Molecular recognition of a Streptomyces YbaB/EbfC family protein by a minibinder

The target is a Streptomyces member of the YbaB/EbfC family of DNA-binding proteins. Its site is largely helical, with neighbouring loops, and mixes hydrophobic side chains with charged and polar ones. The binder has 68 residues in two helices.

Target sequence: MEDSVEQELQEALSEFARHRDALMRAQQDVAALSVTVRSKDRAVEVTVGAGGELNALRFLNDKHKEMSGQKLAAAVMETITAARTEVVARATEHLDSVAGIGSGLAMSGLEDLDLDAMLKSLGVEMPTDGANRGGGSRG

Starting binder: SIIIRILIKQITRFFKFFARYIIKVFEKKGKDEKELRRAMKEFLKDFYESLEILEKIQELLDKIFNNN

Computed backbone of the complex, before any changes:
């Protein structure tokens, strides 16, 4: 009986460590994202980083010389928007991989206990859903 | 944003699961309250580190939308 409970705890610890390691790797991969996108007519190429910052802007052919300033500016902004959308898509792919790992976590028995009461007896406060901490831009 | 909320919920459920089993193990072995509190603090540290990682990811994504 005690060995079975301890074995389940070790397995859960291992699963949690795998999930945290995957999340840390995803954060590193997201932070290293660099996306290069070309406009449809291939006149403009932009490179954006993980935060959407514009790191490079190139004109690939002479078509920009025959565009009005207004049209060229619009093409540049459209290309930047497309690159930023791609950064989000790639970041989401990394996070989806981590969520897949988390869906496999063993959760048996968790709902049987009043965890809030247990944590109070230890003097530990349980965060509700992490919104106050995980929100970043909200806090 | 939706995926980050999913990950927060997964981590929270995992923390609840772990906290229960840590307490259960110590009750079975004859509870040493100091060791139990220490083990729980270490696990809570890992939980907050996971939330901090998610916060960093959210901050990166927020920069994209703040450049509008």
């Amino acid at each position: 009986m005690e060995d079975s409970v301890e074995q389940e705890l070790q397995e859960a610890l291992s699963e949690f460590a795998r999930h945290r390691d995957a999340l840390m790797r995803a954060q590193q991969d997201v932070a290293a994202l660099s996306v290069t996108v070309r406009s449809k007519d291939r006149a403009v190429e932009v490179t954006v980083g993980a935060g959407g910052e514009l790191n490079a802007l190139r004109f690939l052919n002479d078509k920009h010389k025959e565009m009005s300033g207004q049209k060229l500016a619009a093409a540049v902004m459209e290309t930047i928007t497309a690159a930023r959308t791609e950064v989000v898509a790639r970041a989401t792919e990394h996070l989806d991989s981590v969520a897949g790992i988390g869906s496999g976590l063993a959760m048996s028995g968790l709902e049987d206990l009043d965890l809030d009461a247990m944590l109070k007896s230890l003097g530990v406060e349980m965060p509700t859903d992490g919104a106050n901490r995980g929100g970043g831009s909200r806090g | 944003s939706i995926i980050i909320r999913i990950l927060i919920k997964q981590i929270t459920r995992f923390f609840k699961f772990f906290a229960r089993y840590i307490i259960k193990v110590f009750e079975k072995k004859g509870k040493d309250e100091k060791e139990l509190r220490r083990a729980m603090k270490e696990f809570l540290k890992d939980f907050y580190e996971s939330l901090e990682i998610l916060e960093k990811i959210q901050e990166l994504l927020d920069k994209i939308f703040n450049n509008n």

All structures and binding outcomes here come from computation, and none has been measured. Each candidate mutates the best design so far and is compared with it.

Mutating tyrosine 48 to tryptophan and serine 50 to leucine is likely a large setback. In the starting binder's second helix, Tyr48 rests against target Arg133, while Ser50 grazes target Phe16, Arg20 and Leu23. The candidate has no reliable modelled pose. Either larger side chain might crowd the interface, but their effects cannot be separated.

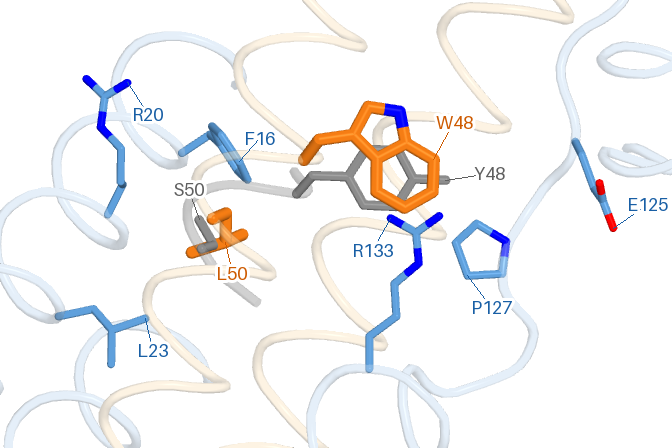
Tyrosine 48 to tryptophan and serine 50 to leucine, laid onto the earlier pose near target Phe16, Arg20, Leu23 and Arg133, with old side chains gray, new ones orange and target residues blue. Throughout, dashed lines are the polar contacts of just the one model drawn; the discussion ignores those that don't recur across predictions.

Changing phenylalanine 17 to leucine and tyrosine 21 to methionine, both in the first helix, leaves predicted affinity about as it is. Phe17 covers target Met107, Ser108 and Leu110, whereas leucine reaches only Leu110. Methionine trades the tyrosine's hydrogen bond to target Glu8 for packing against Glu8 and Leu9. Gains and losses may cancel, and the pair is not kept.

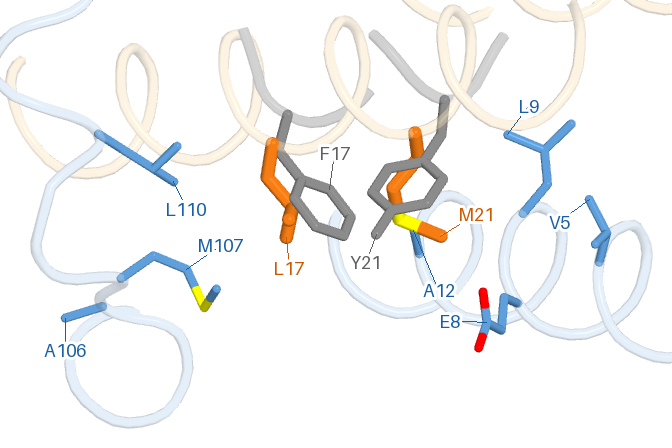
Phenylalanine 17 to leucine and tyrosine 21 to methionine, with target Glu8, Leu9, Met107 and Leu110.

The glycine 30 to leucine candidate is predicted to bind on par with the best design so far. This loop glycine has no steady target contact, and leucine only brushes target Val5. The pose shifts, exchanging some first-helix contacts for others without evident benefit, so glycine stays.

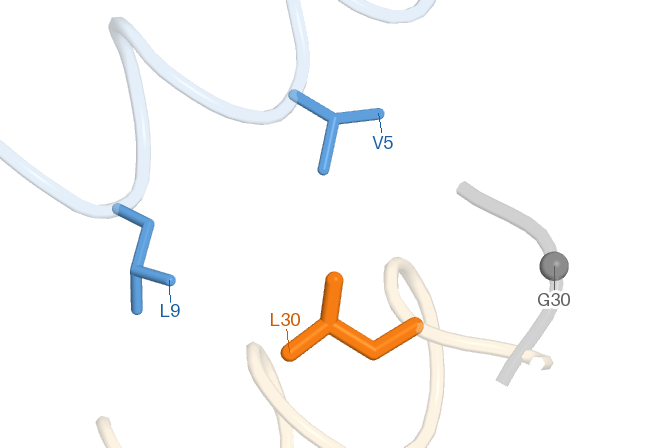
Glycine 30 to leucine near target Val5 and Leu9, with the old binder laid onto the new pose.

Isoleucine 57 to methionine is likely a wash. The longer, flexible side chain retains target Gln27 and Leu95 and adds Ala26 and Val30. However, binder Leu60 and Lys63 lose contacts farther along the second helix, perhaps offsetting the gain. Isoleucine is retained.

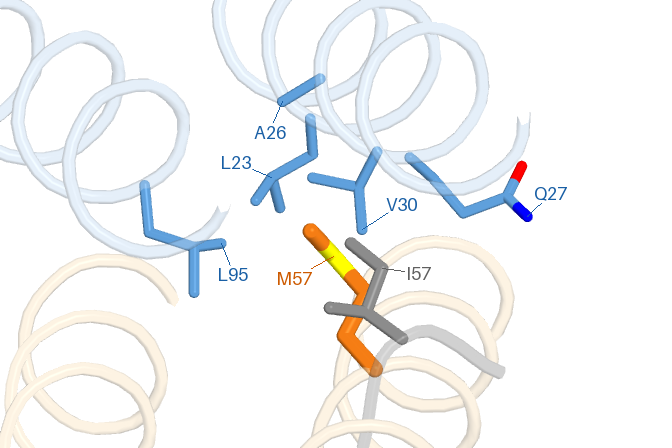
Isoleucine 57 to methionine, with target Ala26, Gln27, Val30 and Leu95.

Glutamine 10 to aspartate has little effect on computed affinity and is not adopted. Gln10, in the first helix, hydrogen-bonds to target His19 and the backbone of Ala99, and lies against Gly102. The shorter aspartate scarcely reaches Ala99. These hydrogen bonds may contribute little overall, as often happens when water can replace them.

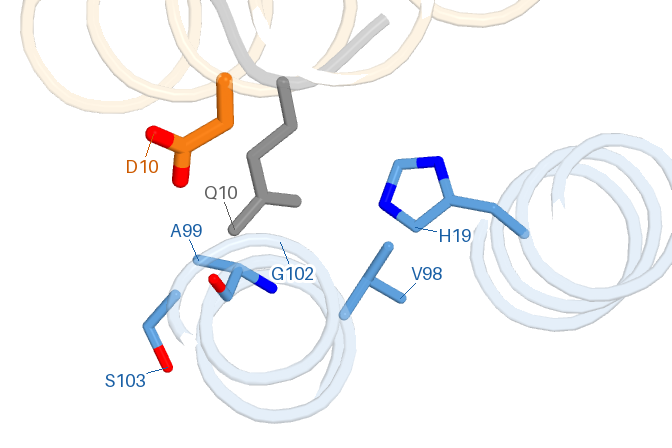
Glutamine 10 to aspartate, with target His19, Ala99 and Gly102.

With leucine 44 changed to isoleucine and phenylalanine 47 to histidine, predicted binding is weaker than that of the best design so far. In the second helix, Leu44 lightly touches target Val124 and Phe47 sits against target Pro127. No dependable pose emerges for the candidate. A more polar ring may suit this greasy loop poorly, though the altered branching at position 44 could also matter.

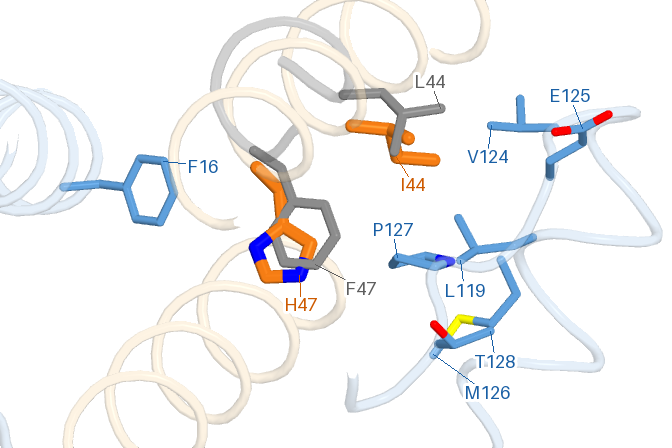
Leucine 44 to isoleucine and phenylalanine 47 to histidine, with target Val124, Met126 and Pro127.

Mutating phenylalanine 18 to tryptophan and arginine 20 to leucine is likely an improvement, and both are carried forward. The larger ring keeps target Ala12 and exchanges Phe16 for Glu15. Binder Arg20 lay against target Leu113, while its replacement only skims Leu113 and Met118. Elsewhere in the first helix, binder Phe15 moves from target Met126 to Phe16 and Leu115, and binder Arg13 gains a salt bridge with target Glu111. This resettling may explain the gain, but neither mutation can be credited alone.

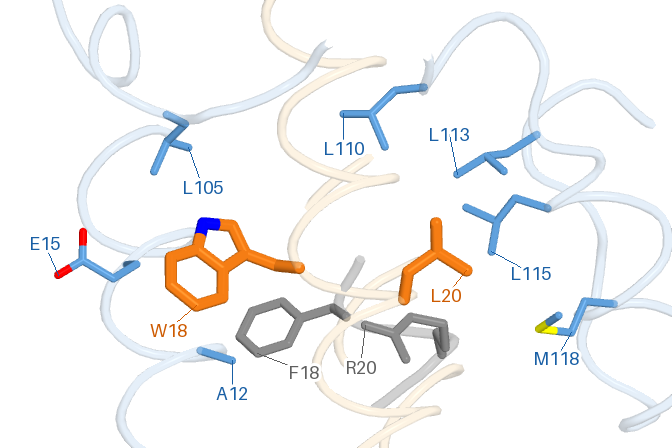
Phenylalanine 18 to tryptophan and arginine 20 to leucine, with target Ala12, Glu15, Leu113 and Met118.

Isoleucine 53 to lysine sharply weakens predicted affinity. From the second helix, Ile53 nestles against target Leu23, Met24 and Gln27. With lysine the pose becomes uncertain, plausibly because a charged group is costly to bury against this mostly hydrophobic patch.

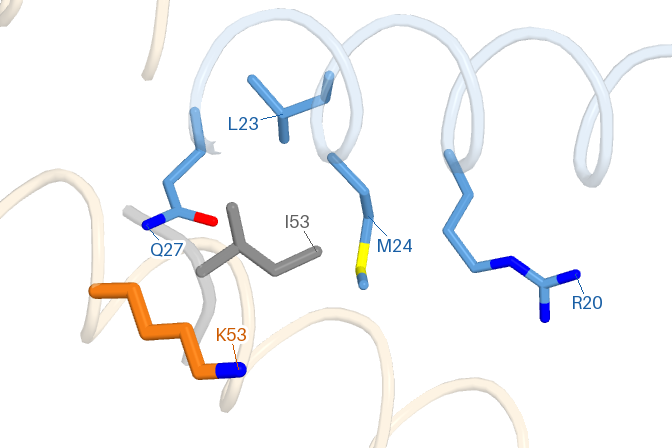
Isoleucine 53 to lysine, with target Arg20, Leu23, Met24 and Gln27.

The candidate combining isoleucine 3 to valine with phenylalanine 26 to leucine is expected to bind far more weakly than the best design so far. Ile3 contacts target Leu95, but valine merely grazes Thr92. Phe26 contacts target Val5, which leucine hardly reaches. Shrinking both ends of the first helix probably loosens its fit, though each mutation's share is unknown.

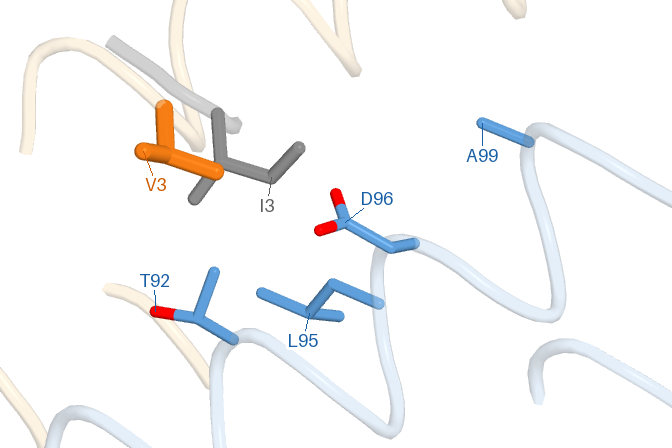
Isoleucine 3 to valine, with target Thr92 and Leu95.

Methionine 40 to valine together with leucine 60 to valine is likely a major setback. Met40 meets target Leu119 and Val124, and Leu60 meets target Ala31 and Ala50. The candidate cannot be placed with confidence. Valine is shorter and less favourable in helices, so either mutation could leave a gap or unsettle the second helix.

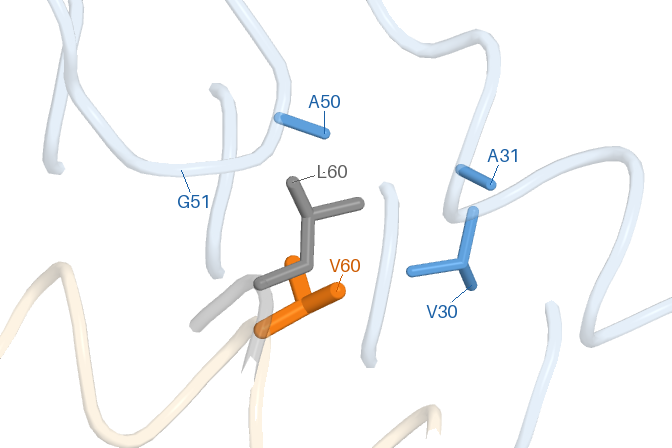
Leucine 60 to valine, with target Val30, Ala31, Ala50 and Gly51.

Changing alanine 39 to phenylalanine and aspartate 46 to threonine improves predicted affinity, and this pair joins the best design so far. Ala39 touches only target Leu9, whereas the ring spans Glu6, Leu9 and Gln10. Threonine gives up the aspartate's salt bridge with target Arg20 but packs against both that residue and Phe16. Broader packing along the target helix may outweigh the lost charge pair, although neither mutation is tested alone.

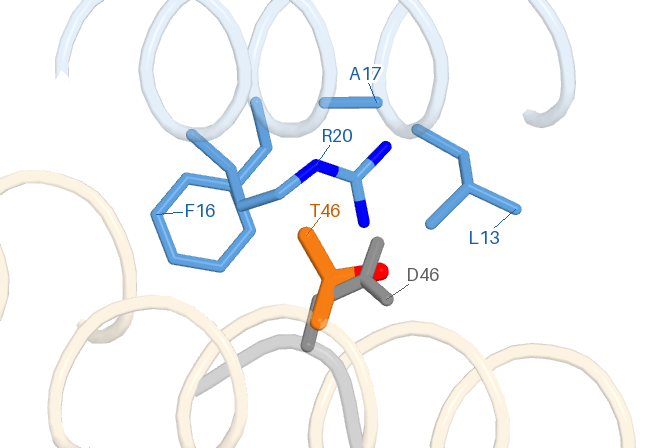
Aspartate 46 to threonine, with target Leu13, Phe16 and Arg20.

The isoleucine 64 to alanine candidate is predicted to bind much more strongly, and it becomes the best design so far. Near the end of the second helix, alanine preserves the packing and backbone hydrogen bond with target Gly51 while giving up Arg84, Val87 and Val88. Those local losses do not explain a gain. The smaller side chain may let the whole binder reseat, since binder Leu7, Phe14 and Trp18 now reach target Leu23, Ala12 and Leu9, respectively.

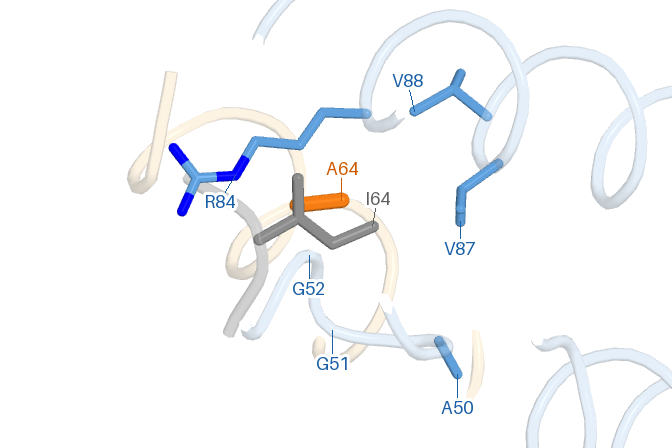
Isoleucine 64 to alanine, with target Gly51, Arg84, Val87 and Val88.

Phenylalanine 17 to leucine, this time alone, is likely a severe setback. Leucine keeps target Leu110 but exchanges Met107 for Leu105, and the newly gained contacts of binder Leu7, Phe14 and Trp18 disappear. The same mutation was tolerated alongside methionine 21 in an earlier design, so the ring's value seems to depend on its surroundings.

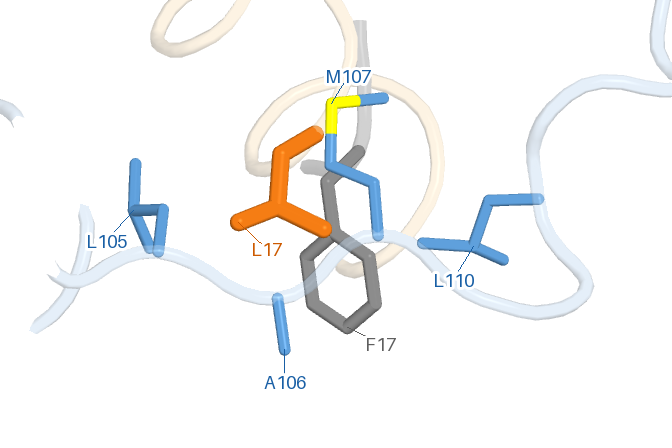
Phenylalanine 17 to leucine, with target Leu105, Met107 and Leu110.

Mutating isoleucine 22 to asparagine and leucine 60 to serine greatly lowers computed affinity. Asparagine barely maintains the isoleucine's contact with target Leu9. Serine replaces packing on target Ala31 and Ala50 with a hydrogen bond to the Ala50 backbone. That bond apparently cannot repay the lost hydrophobic contact. Both candidates that shorten Leu60 fare badly, but each carries another mutation.

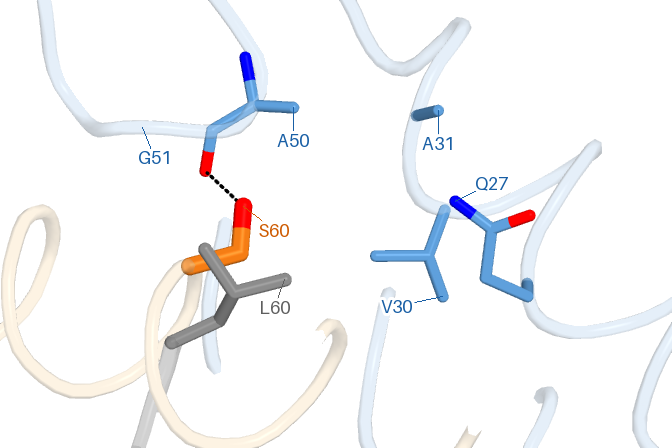
Leucine 60 to serine, with target Ala31, Ala50 and Gly51.

For isoleucine 4 to arginine, modelled binding is far weaker than that of the best design so far. Ile4 lies against target Leu95, while arginine finds no stable partner, and binder Leu7 loses target Leu23. A long, charged side chain seems a poor substitute at this hydrophobic contact.

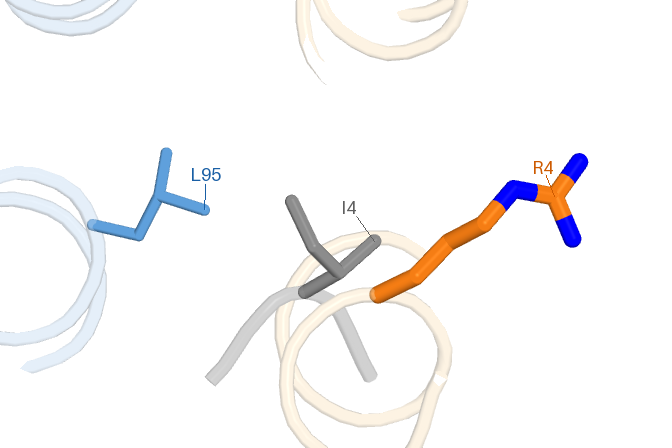
Isoleucine 4 to arginine, with target Leu95.

Phenylalanine 15 to valine likely makes little difference and is not kept. Valine holds on to target Phe16 but loses Leu115, suggesting that the ring's extra reach is dispensable here.

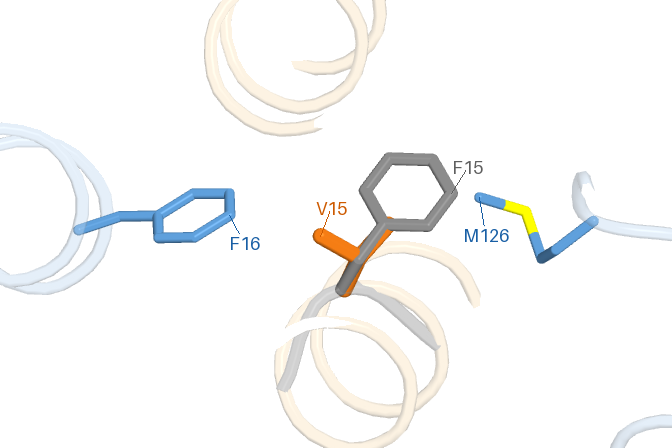
Phenylalanine 15 to valine near target Phe16 and Met126, with the old binder laid onto the new pose.

The best design overall carries phenylalanine 18 to tryptophan, arginine 20 to leucine, alanine 39 to phenylalanine, aspartate 46 to threonine and isoleucine 64 to alanine. Its interface is modelled with confidence, and its predicted binding is far stronger than that of the starting binder.

Final binder: SIIIRILIKQITRFFKFWALYIIKVFEKKGKDEKELRRFMKEFLKTFYESLEILEKIQELLDKAFNNN

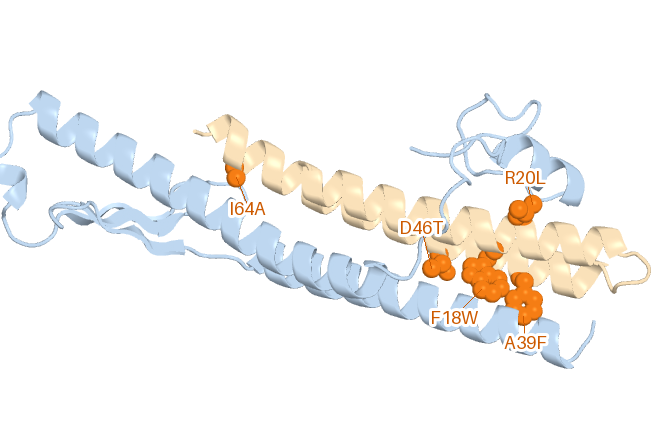
The final complex, with the target pale blue, the binder pale orange and side chains that differ from the start as orange spheres.

Against this target, the predictions favor broad hydrophobic contact from both binder helices. The clearest preferences, from single mutations, are for nonpolar Ile4 at target Leu95, nonpolar Ile53 at target Leu23 and Met24, a small Ala64 at target Gly51 and, in the final design, aromatic Phe17 at target Met107 and Leu110. Paired mutations support, less directly, aromatic Trp18 and Phe39 around target Leu9, uncharged residues at binder positions 20 and 46, and full-sized hydrophobic side chains at 3, 22, 26, 40, 47 and 60. Binder positions 10, 15, 30 and 57 tolerate the alternatives tried. The predictions disfavor charge at positions 4 and 53, bulk at 64, joint enlargement of 48 and 50, and shorter or more polar replacements for the main hydrophobic contacts.